# Designing a minibinder against a luciferase-like monooxygenase

The binder covered an exposed β-strand and the neighbouring helices and loops of a luciferase-like monooxygenase family protein from Actinomycetes. All structures and binding effects here were computed, and experiments might show otherwise.

Target sequence: MGESKLNRYGVWKGGPVTPEQARTIEDLGYGSVWVGGVFTADLAYVEPLLAVTENLTVASGIVNIWTSPVDEIAAAFHRIEAAYPGRFLLGVGAGHPEASAEYRKPYDALVEYLDGLDAAGVPKERRVLAALGPRC

Starting binder, 89 residues: MPYIYLIKKADGDEPEVIVSDDPNALAQLFPSKKEDGKRQVIPLPAEEDEDGEITIKYKDKEVKAKNDKEDEKKTLKALLEALKELIKQ

In silico complex, binder last:
Amino acid sequence: MGESKLNRYGVWKGGPVTPEQARTIEDLGYGSVWVGGVFTADLAYVEPLLAVTENLTVASGIVNIWTSPVDEIAAAFHRIEAAYPGRFLLGVGAGHPEASAEYRKPYDALVEYLDGLDAAGVPKERRVLAALGPRC
Amino acid sequence: MPYIYLIKKADGDEPEVIVSDDPNALAQLFPSKKEDGKRQVIPLPAEEDEDGEITIKYKDKEVKAKNDKEDEKKTLKALLEALKELIKQ
């Protein structure tokens, strides 16, 4: 694999991260940046951050399984991995159900999503699992 | 006000430390049946006084870092240095 070992300190931003911010975070000595506020399933925000950094890991914080088709996310992962081996972590979770008062069992939905990532060849060690808050 | 999480793994790997400006970051970290390791998310107590000094505690130790509300770069640098000292064995 192409990833170098990164230090264990990261920054989680609750909104978009600019390339300048990503460079600054790396220059300060952090090993990762977690980007919230994702608006598209193609993960197009990721490569610009990787292009201006040398060793920083960029992580999605967090892809919402309810609104991001698994096949589109898997394709984006492989696109990023081909260009920047080992420098992207795929954070996925059962975030806010945007349109729904009928929140379903998040564990079952998440398990199905992970099965889809398995079928599409996204390695387990490149994923980080999260869910929005405690739900029954 | 920064939120600080220590993420410990069951297999004794060195913990990860995440600094966040998002109060919901802890709620988004959740163990998965599909992953082998168990993660324990431990929010570190972090209190900011009237002058912007953040006191962060872990076990018997505490460290201080200045929150410069006008300069996030300075704040992130101070937090990184403080957290390295706090976690150092």

At the start, the binder's second strand paired with the target strand from Arg8 to Trp12. Its helix lay against target Tyr9, Leu28 and Tyr30, and a loop reached target Tyr107 and Ala131. Each trial made swaps in the baseline, the best design so far. Swapped residues are always the binder's, and the partners they touch are the target's.

Trial 1. Valine went in place of Glu14, isoleucine in place of Leu76 and arginine in place of Leu79. Glu14 had formed a salt bridge with Arg8, while on the helix Leu76 lay against Val11, Leu28 and Tyr30, and Leu79 grazed Tyr30. Once these were introduced, the predicted interaction weakened greatly. The binder could not be placed reliably, perhaps because a salt bridge was removed and a hydrophobic face disturbed together.

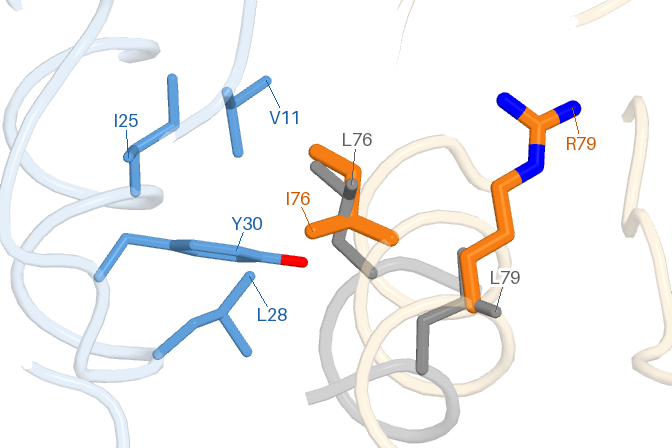
Isoleucine in place of Leu76 and arginine in place of Leu79 near target Val11, Leu28 and Tyr30, with old side chains gray, new ones orange and the target blue. These views use one predicted model apiece and draw its polar contacts as dashes; only those that persist from model to model count as bonds in the text.

Trial 2. Isoleucine went in place of Arg39, a third-strand residue with no lasting target contact. What this did to predicted binding was leave it about as it was. The pose shifted, but isoleucine found no partner either, and the swap was dropped.

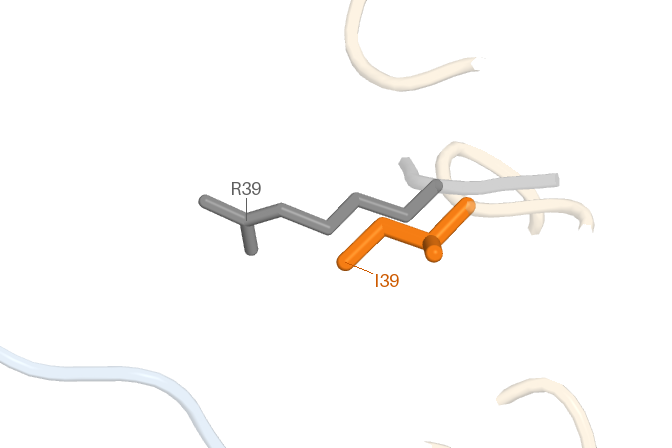
Isoleucine in place of Arg39, with no target residue close enough to draw.

Trial 3. Threonine went in place of Ser20, which hydrogen-bonded to the Trp12 backbone, and asparagine in place of Gln28, whose loop backbone bonded to Ala131's. Versus the baseline, the pair was predicted to bind worse. Threonine kept serine's contacts, but asparagine only brushed Ala131, making a loosened loop the likelier cause.

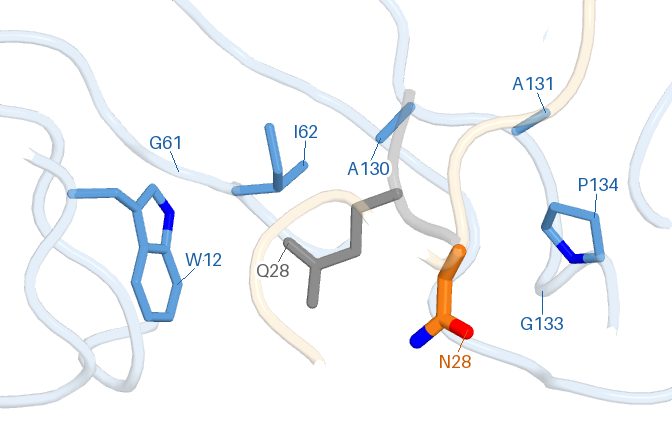
Asparagine in place of Gln28, near target Ala130 and Ala131.

Trial 4. Lysine went in place of Glu35, a loop residue skimming Lys124, Arg127 and Leu129, and methionine in place of Ile87, which grazed Tyr9. With these introduced, the modelled interaction strengthened, and both entered the baseline. Lysine had no lasting partner and methionine still only grazed Tyr9. The pose shifted, bringing binder Leu29 onto target Trp34, but the contacts credited neither swap.

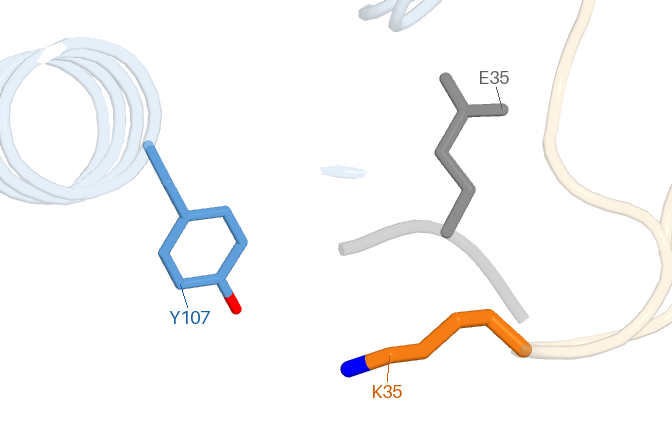
Lysine in place of Glu35 near target Tyr107, with the old binder laid onto the new pose.

Trial 5. Tryptophan went in place of Val19, whose backbone paired with Gly10 and Trp12. Methionine went in place of both Ala27, which brushed Ala131, and the unengaged Lys35. What these did to predicted binding was weaken it. The pairing survived, tryptophan reached Val11 and Met35 met Leu129, so the loss had no obvious source. The bulky indole may have forced the accompanying shift in pose.

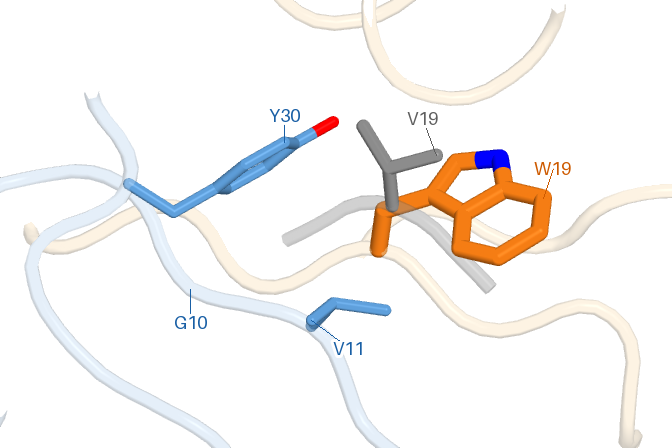
Tryptophan in place of Val19, beside target Gly10, Val11 and Tyr30.

Trial 6. Arginine went in place of both Gln28, backbone-bonded to Ala131, and Lys73, which rested on Thr24 and Leu28. Phenylalanine went in place of Leu76, which lay against Leu28 and Tyr30. Against the baseline, the variant was predicted to bind far worse. No dependable pose emerged, possibly because the larger side chains crowded places that were already filled.

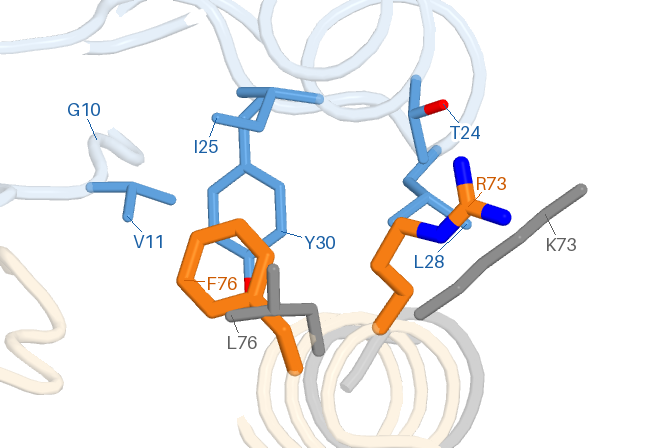
Phenylalanine in place of Leu76 and arginine in place of Lys73, laid onto the earlier pose near target Thr24, Leu28 and Tyr30.

Trial 7. Proline went in place of Glu16, a second-strand residue then only brushing Arg8. Once it was introduced, the predicted interaction weakened sharply. Proline made no lasting contact, the pose moved, and binder Asp21 lost its salt bridge to target Lys13. With no amide hydrogen and a constrained backbone, proline probably distorted the pairing strand.

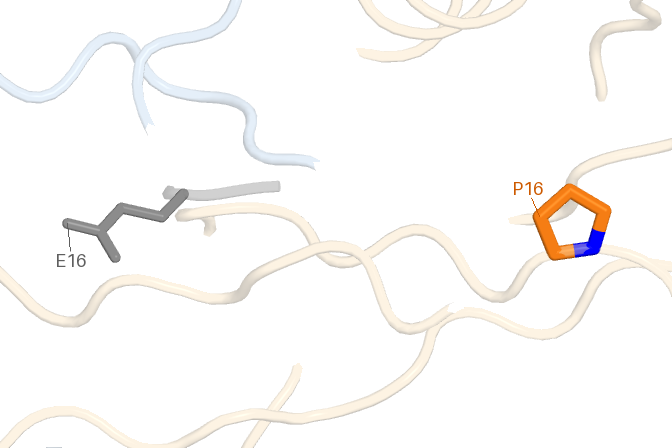
Proline in place of Glu16, with the old binder laid onto the new pose and no target residue close enough to draw.

Trial 8. Histidine went in place of Glu16, glycine in place of Leu76 and tyrosine in place of Leu79. The old residues had, respectively, brushed Arg8, lain against Leu28 and Tyr30, and grazed Tyr30. Their effect on computed binding was to weaken it greatly. Histidine touched Arg8 and bonded to the Asn7 backbone, and tyrosine still grazed Tyr30, but glycine kept only a backbone bond to Tyr30. Losing leucine's hydrophobic packing was a plausible cause, though not an isolated one.

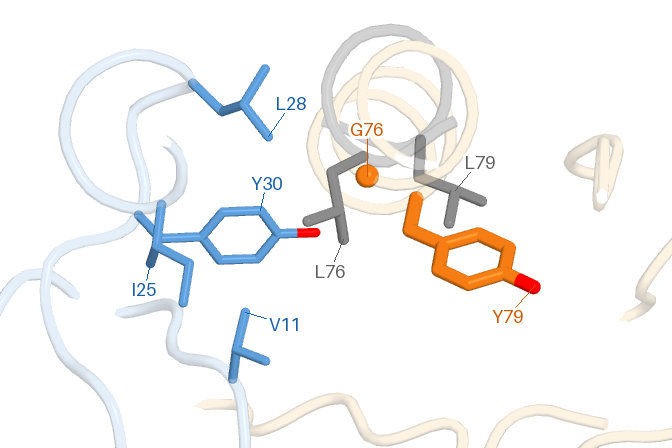
Glycine in place of Leu76 and tyrosine in place of Leu79, near target Val11, Leu28 and Tyr30.

Trial 9. Threonine went in place of Ala46, on the fourth strand and without a lasting target contact. Versus the baseline, it was predicted to bind better, and it was carried forward. Threonine had no partner either, so contacts did not explain the gain. Its β-branched side chain suits strands and may have steadied the binder's fold.

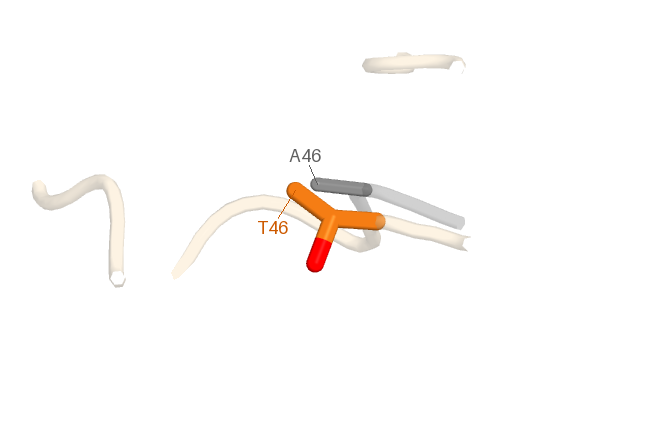
Threonine in place of Ala46, with no target residue close enough to draw.

Trial 10. Phenylalanine went in place of Val17, which paired with Arg8 and Gly10 and touched Tyr9. Isoleucine went in place of Val19, paired with Gly10 and Trp12, and valine in place of Ala25, which sat against Trp12. Once these were in, the modelled interaction weakened. Those contacts all remained and isoleucine added Tyr30, so any strain from the extra bulk was not visible in the contacts.

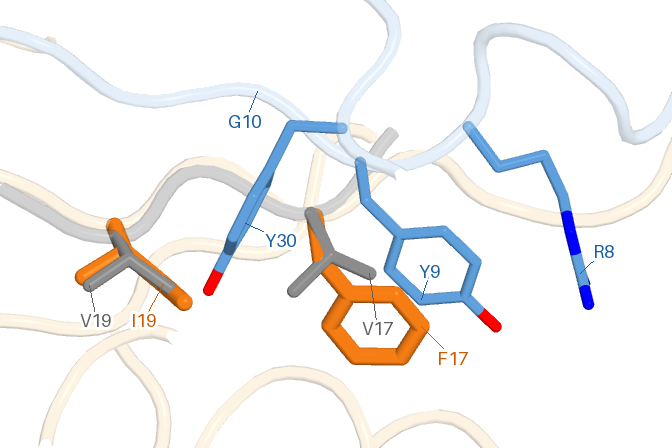
Isoleucine in place of Val19 and phenylalanine in place of Val17, near target Arg8, Tyr9, Gly10 and Tyr30.

Trial 11. Glutamate went in place of Asp13, a loop residue with no steady partner. What it did to predicted binding was leave it essentially unchanged. The longer acid also went unpaired, and the baseline stood.

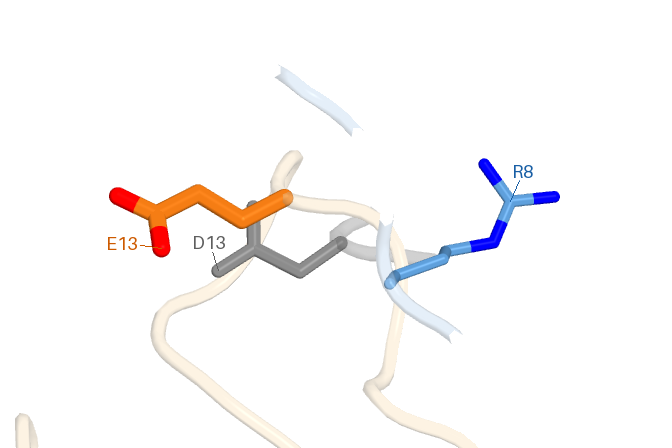
Glutamate in place of Asp13, near target Arg8.

Trial 12. Alanine went in place of Val17, the strand residue against Tyr9, and glutamate in place of Lys38, an unengaged loop residue. Compared with the baseline, the pair was predicted to bind worse. In a shifted pose glutamate reached Leu129, while alanine kept the backbone bonds but lost Tyr9. Position 17 may need enough side chain to meet that ring.

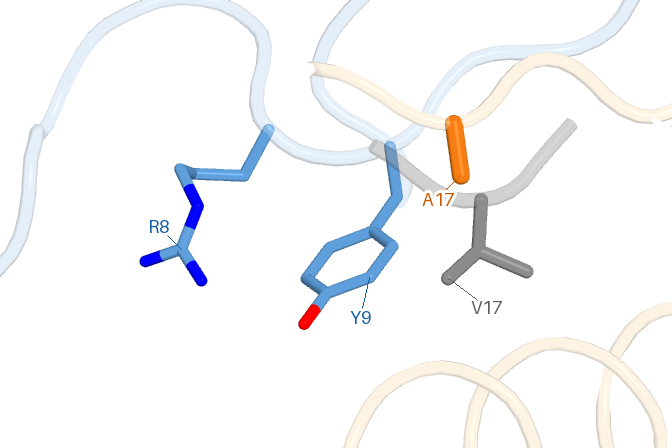
Alanine in place of Val17, beside target Arg8 and Tyr9.

Trial 13. Valine went in place of Ile18, which lay on Gly10 and Trp12, aspartate in place of Glu72, salt-bridged to Lys13, and leucine in place of Met87, which grazed Tyr9. With these introduced, the predicted interaction weakened. Valine touched Val11 and Trp12 and leucine settled against Tyr9, but aspartate lost the salt bridge. The shorter acid probably could not reach, which may account for part of the decline.

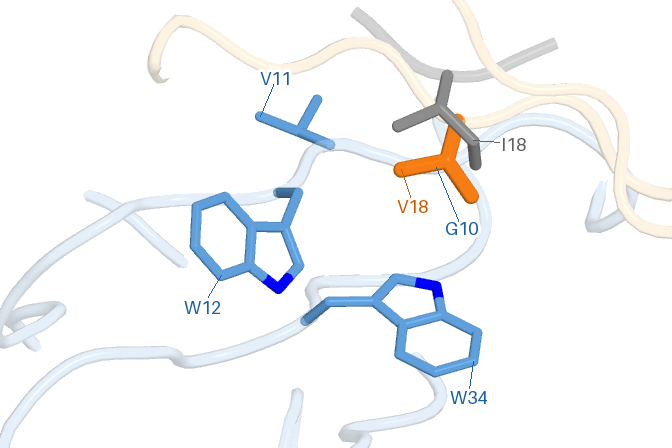
Valine in place of Ile18, near target Gly10, Val11, Trp12 and Trp34.

Trial 14. Lysine went in place of Pro15, which brushed Arg8 from the second strand. Phenylalanine went in place of Leu26 and glutamate in place of Lys38, both loop residues without steady partners. What these did to predicted binding was strengthen it, and all three joined the baseline. In the shifted pose, Lys15 made backbone bonds with Leu6 and Arg8, plausibly because removing proline let the pairing extend. Phe26 nestled among Trp12, Trp34, Ile62 and Ala130, a hydrophobic pocket suited to an aromatic ring. Glu38 touched Leu114 and Leu129 and formed a salt bridge with Arg127, despite the nearby like charge of Asp118. No swap was tested alone, and Glu38 had also been part of trial 12's predicted loss.

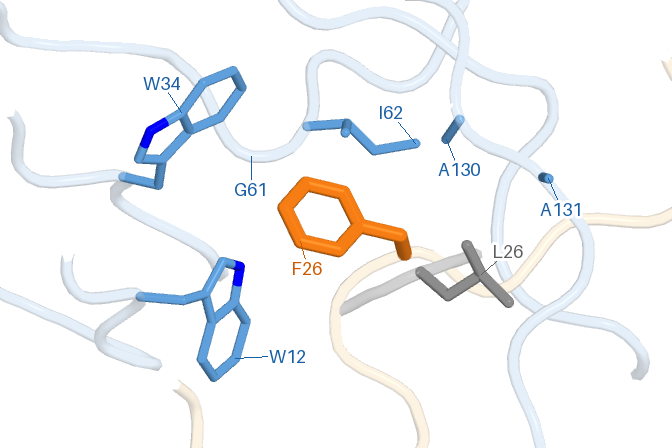
Phenylalanine in place of Leu26 among target Trp12, Trp34, Ile62 and Ala130, with the old binder laid onto the new pose.

Trial 15. Valine went in place of Glu16, which now formed a salt bridge with Arg8 and hydrogen bonds with Ser32 and Trp34. Lysine went in place of Pro23, which skimmed Arg135, and proline in place of Phe30, which lay against Tyr107 and Leu110. Versus the baseline, this was predicted to bind worse. Valine merely touched Arg8, lysine found no partner, proline only grazed Leu132, and binder Lys15 lost its backbone bonds. Either the polar or the aromatic losses could have been responsible.

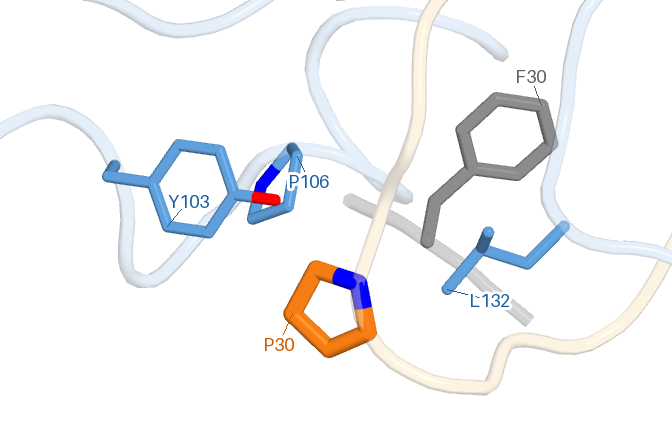
Proline in place of Phe30 near target Tyr103, Pro106 and Leu132, with the old binder laid onto the new pose.

Trial 16. Aspartate went in place of Glu16, the partner of Arg8, Ser32 and Trp34, and serine in place of Pro23, which skimmed Arg135. Once they were introduced, the predicted interaction persisted about unaltered, and neither was kept. Serine had no partner. Aspartate lost the hydrogen bonds to Ser32 and Trp34 but held the salt bridge, suggesting that charge mattered more than length.

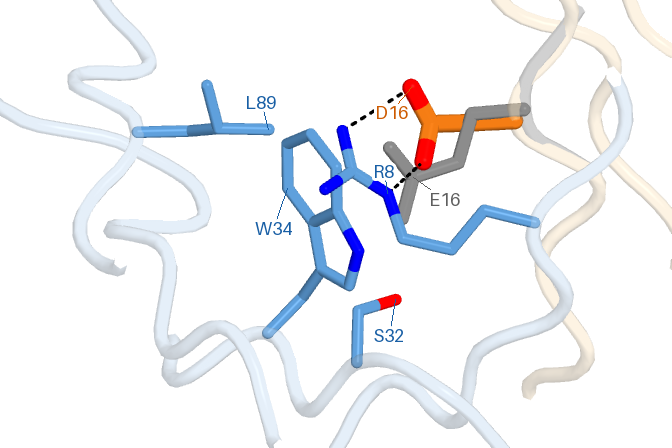
Aspartate in place of Glu16, near target Arg8, Ser32 and Trp34.

Trial 17. Tyrosine went in place of Asp13, which brushed Leu6 and Asn7, lysine in place of Glu16, salt-bridged to Arg8, and phenylalanine in place of Leu79, which grazed Tyr30. Their effect on modelled binding was to weaken it severely. The binder had no reliable placement. Repulsion between lysine and Arg8 was a likely contributor, although every variant altering Leu79 had also fared far worse.

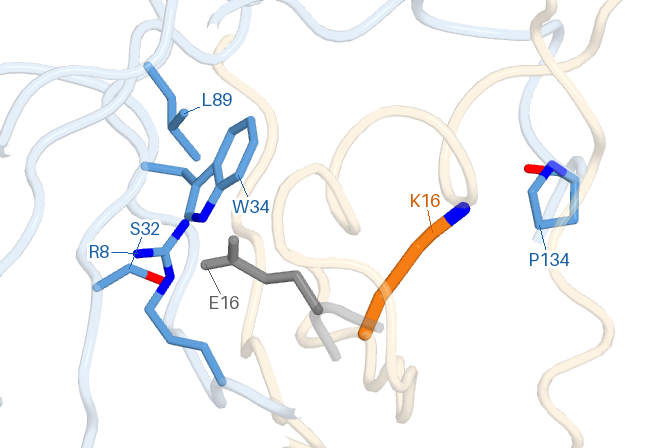
Lysine in place of Glu16, laid onto the earlier pose near target Arg8, Ser32 and Trp34.

Trial 18. Asparagine went in place of Val17, the strand residue against Tyr9, and serine in place of Lys35, which now touched Leu114 and formed salt bridges with Asp115 and Asp118. Versus the baseline, the pair was predicted to bind about equally well, and was not adopted. Asparagine kept both the pairing and Tyr9, so a polar side chain seemed tolerable there. Serine lost the salt bridges, perhaps offset by new contacts from binder Glu38 and Arg39 to target Arg127.

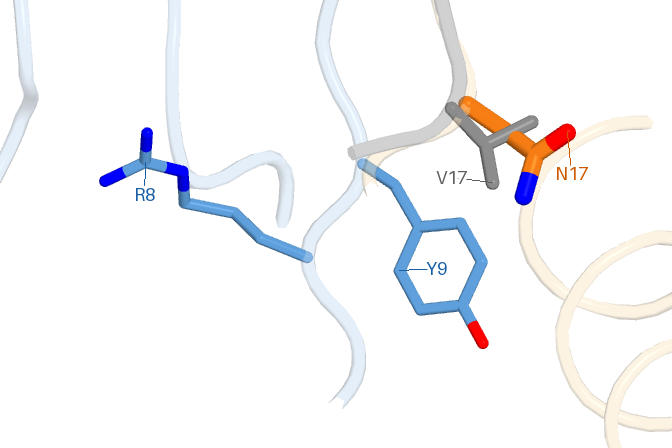
Asparagine in place of Val17, beside target Arg8 and Tyr9.

Trial 19. Valine alone went in place of Glu16, the partner of Arg8, Ser32 and Trp34. Once it was introduced, the predicted interaction weakened. Valine only skimmed Asn7 and Arg8, the pose shifted, and binder Lys15 again lost its backbone bonds. This swap could thus have accounted for trial 15, and the acid probably anchored this end of the strand.

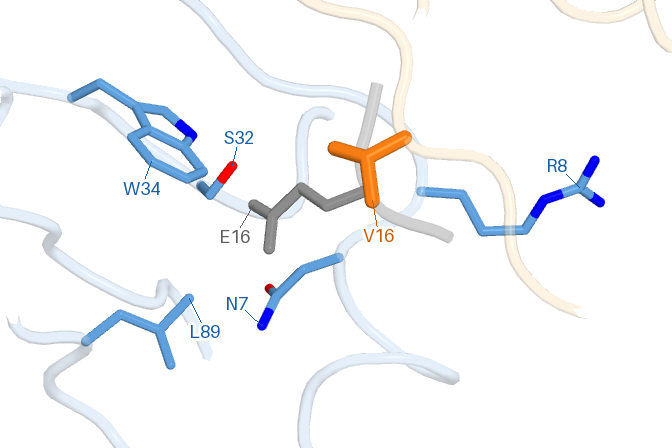
Valine in place of Glu16, near target Asn7, Arg8, Ser32 and Trp34.

The best design came from trial 14 and carried Lys15, Phe26, Lys35, Glu38, Thr46 and Met87. It was predicted to bind far better than the start, with a confidently modelled interface.

Final binder: MPYIYLIKKADGDEKEVIVSDDPNAFAQLFPSKKKDGERQVIPLPTEEDEDGEITIKYKDKEVKAKNDKEDEKKTLKALLEALKELMKQ

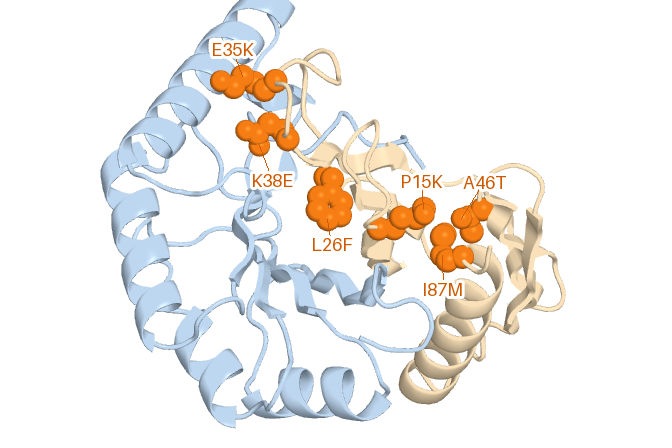
The final complex, with the target pale blue, the binder pale orange and side chains that differ from the start as orange spheres.

For this target, the predictions favored a proline-free binder strand at positions 15 to 19, paired with the target from Leu6 to Trp12. The best-supported side-chain preference was an acid at 16, facing target Arg8. Combined swaps suggested mid-sized residues at 17 and 19, and an aromatic at 26 for the pocket by target Trp12 and Trp34. Threonine at 46 was favored without touching the target.

The best model also used binder Gln28 along target Ala130 to Leu132 and Phe30 against target Tyr107 and Leu110. Binder Glu38 met target Arg127, while the salt bridges of binder Lys35 appeared dispensable. On the helix, the predictions favored keeping Glu72 for target Lys13 and the leucines at 76 and 79 by target Tyr30, although none was varied alone. They argued against proline, valine or a positive charge at 16, large aromatics at 17 or 19, and disturbing the helix's hydrophobic face.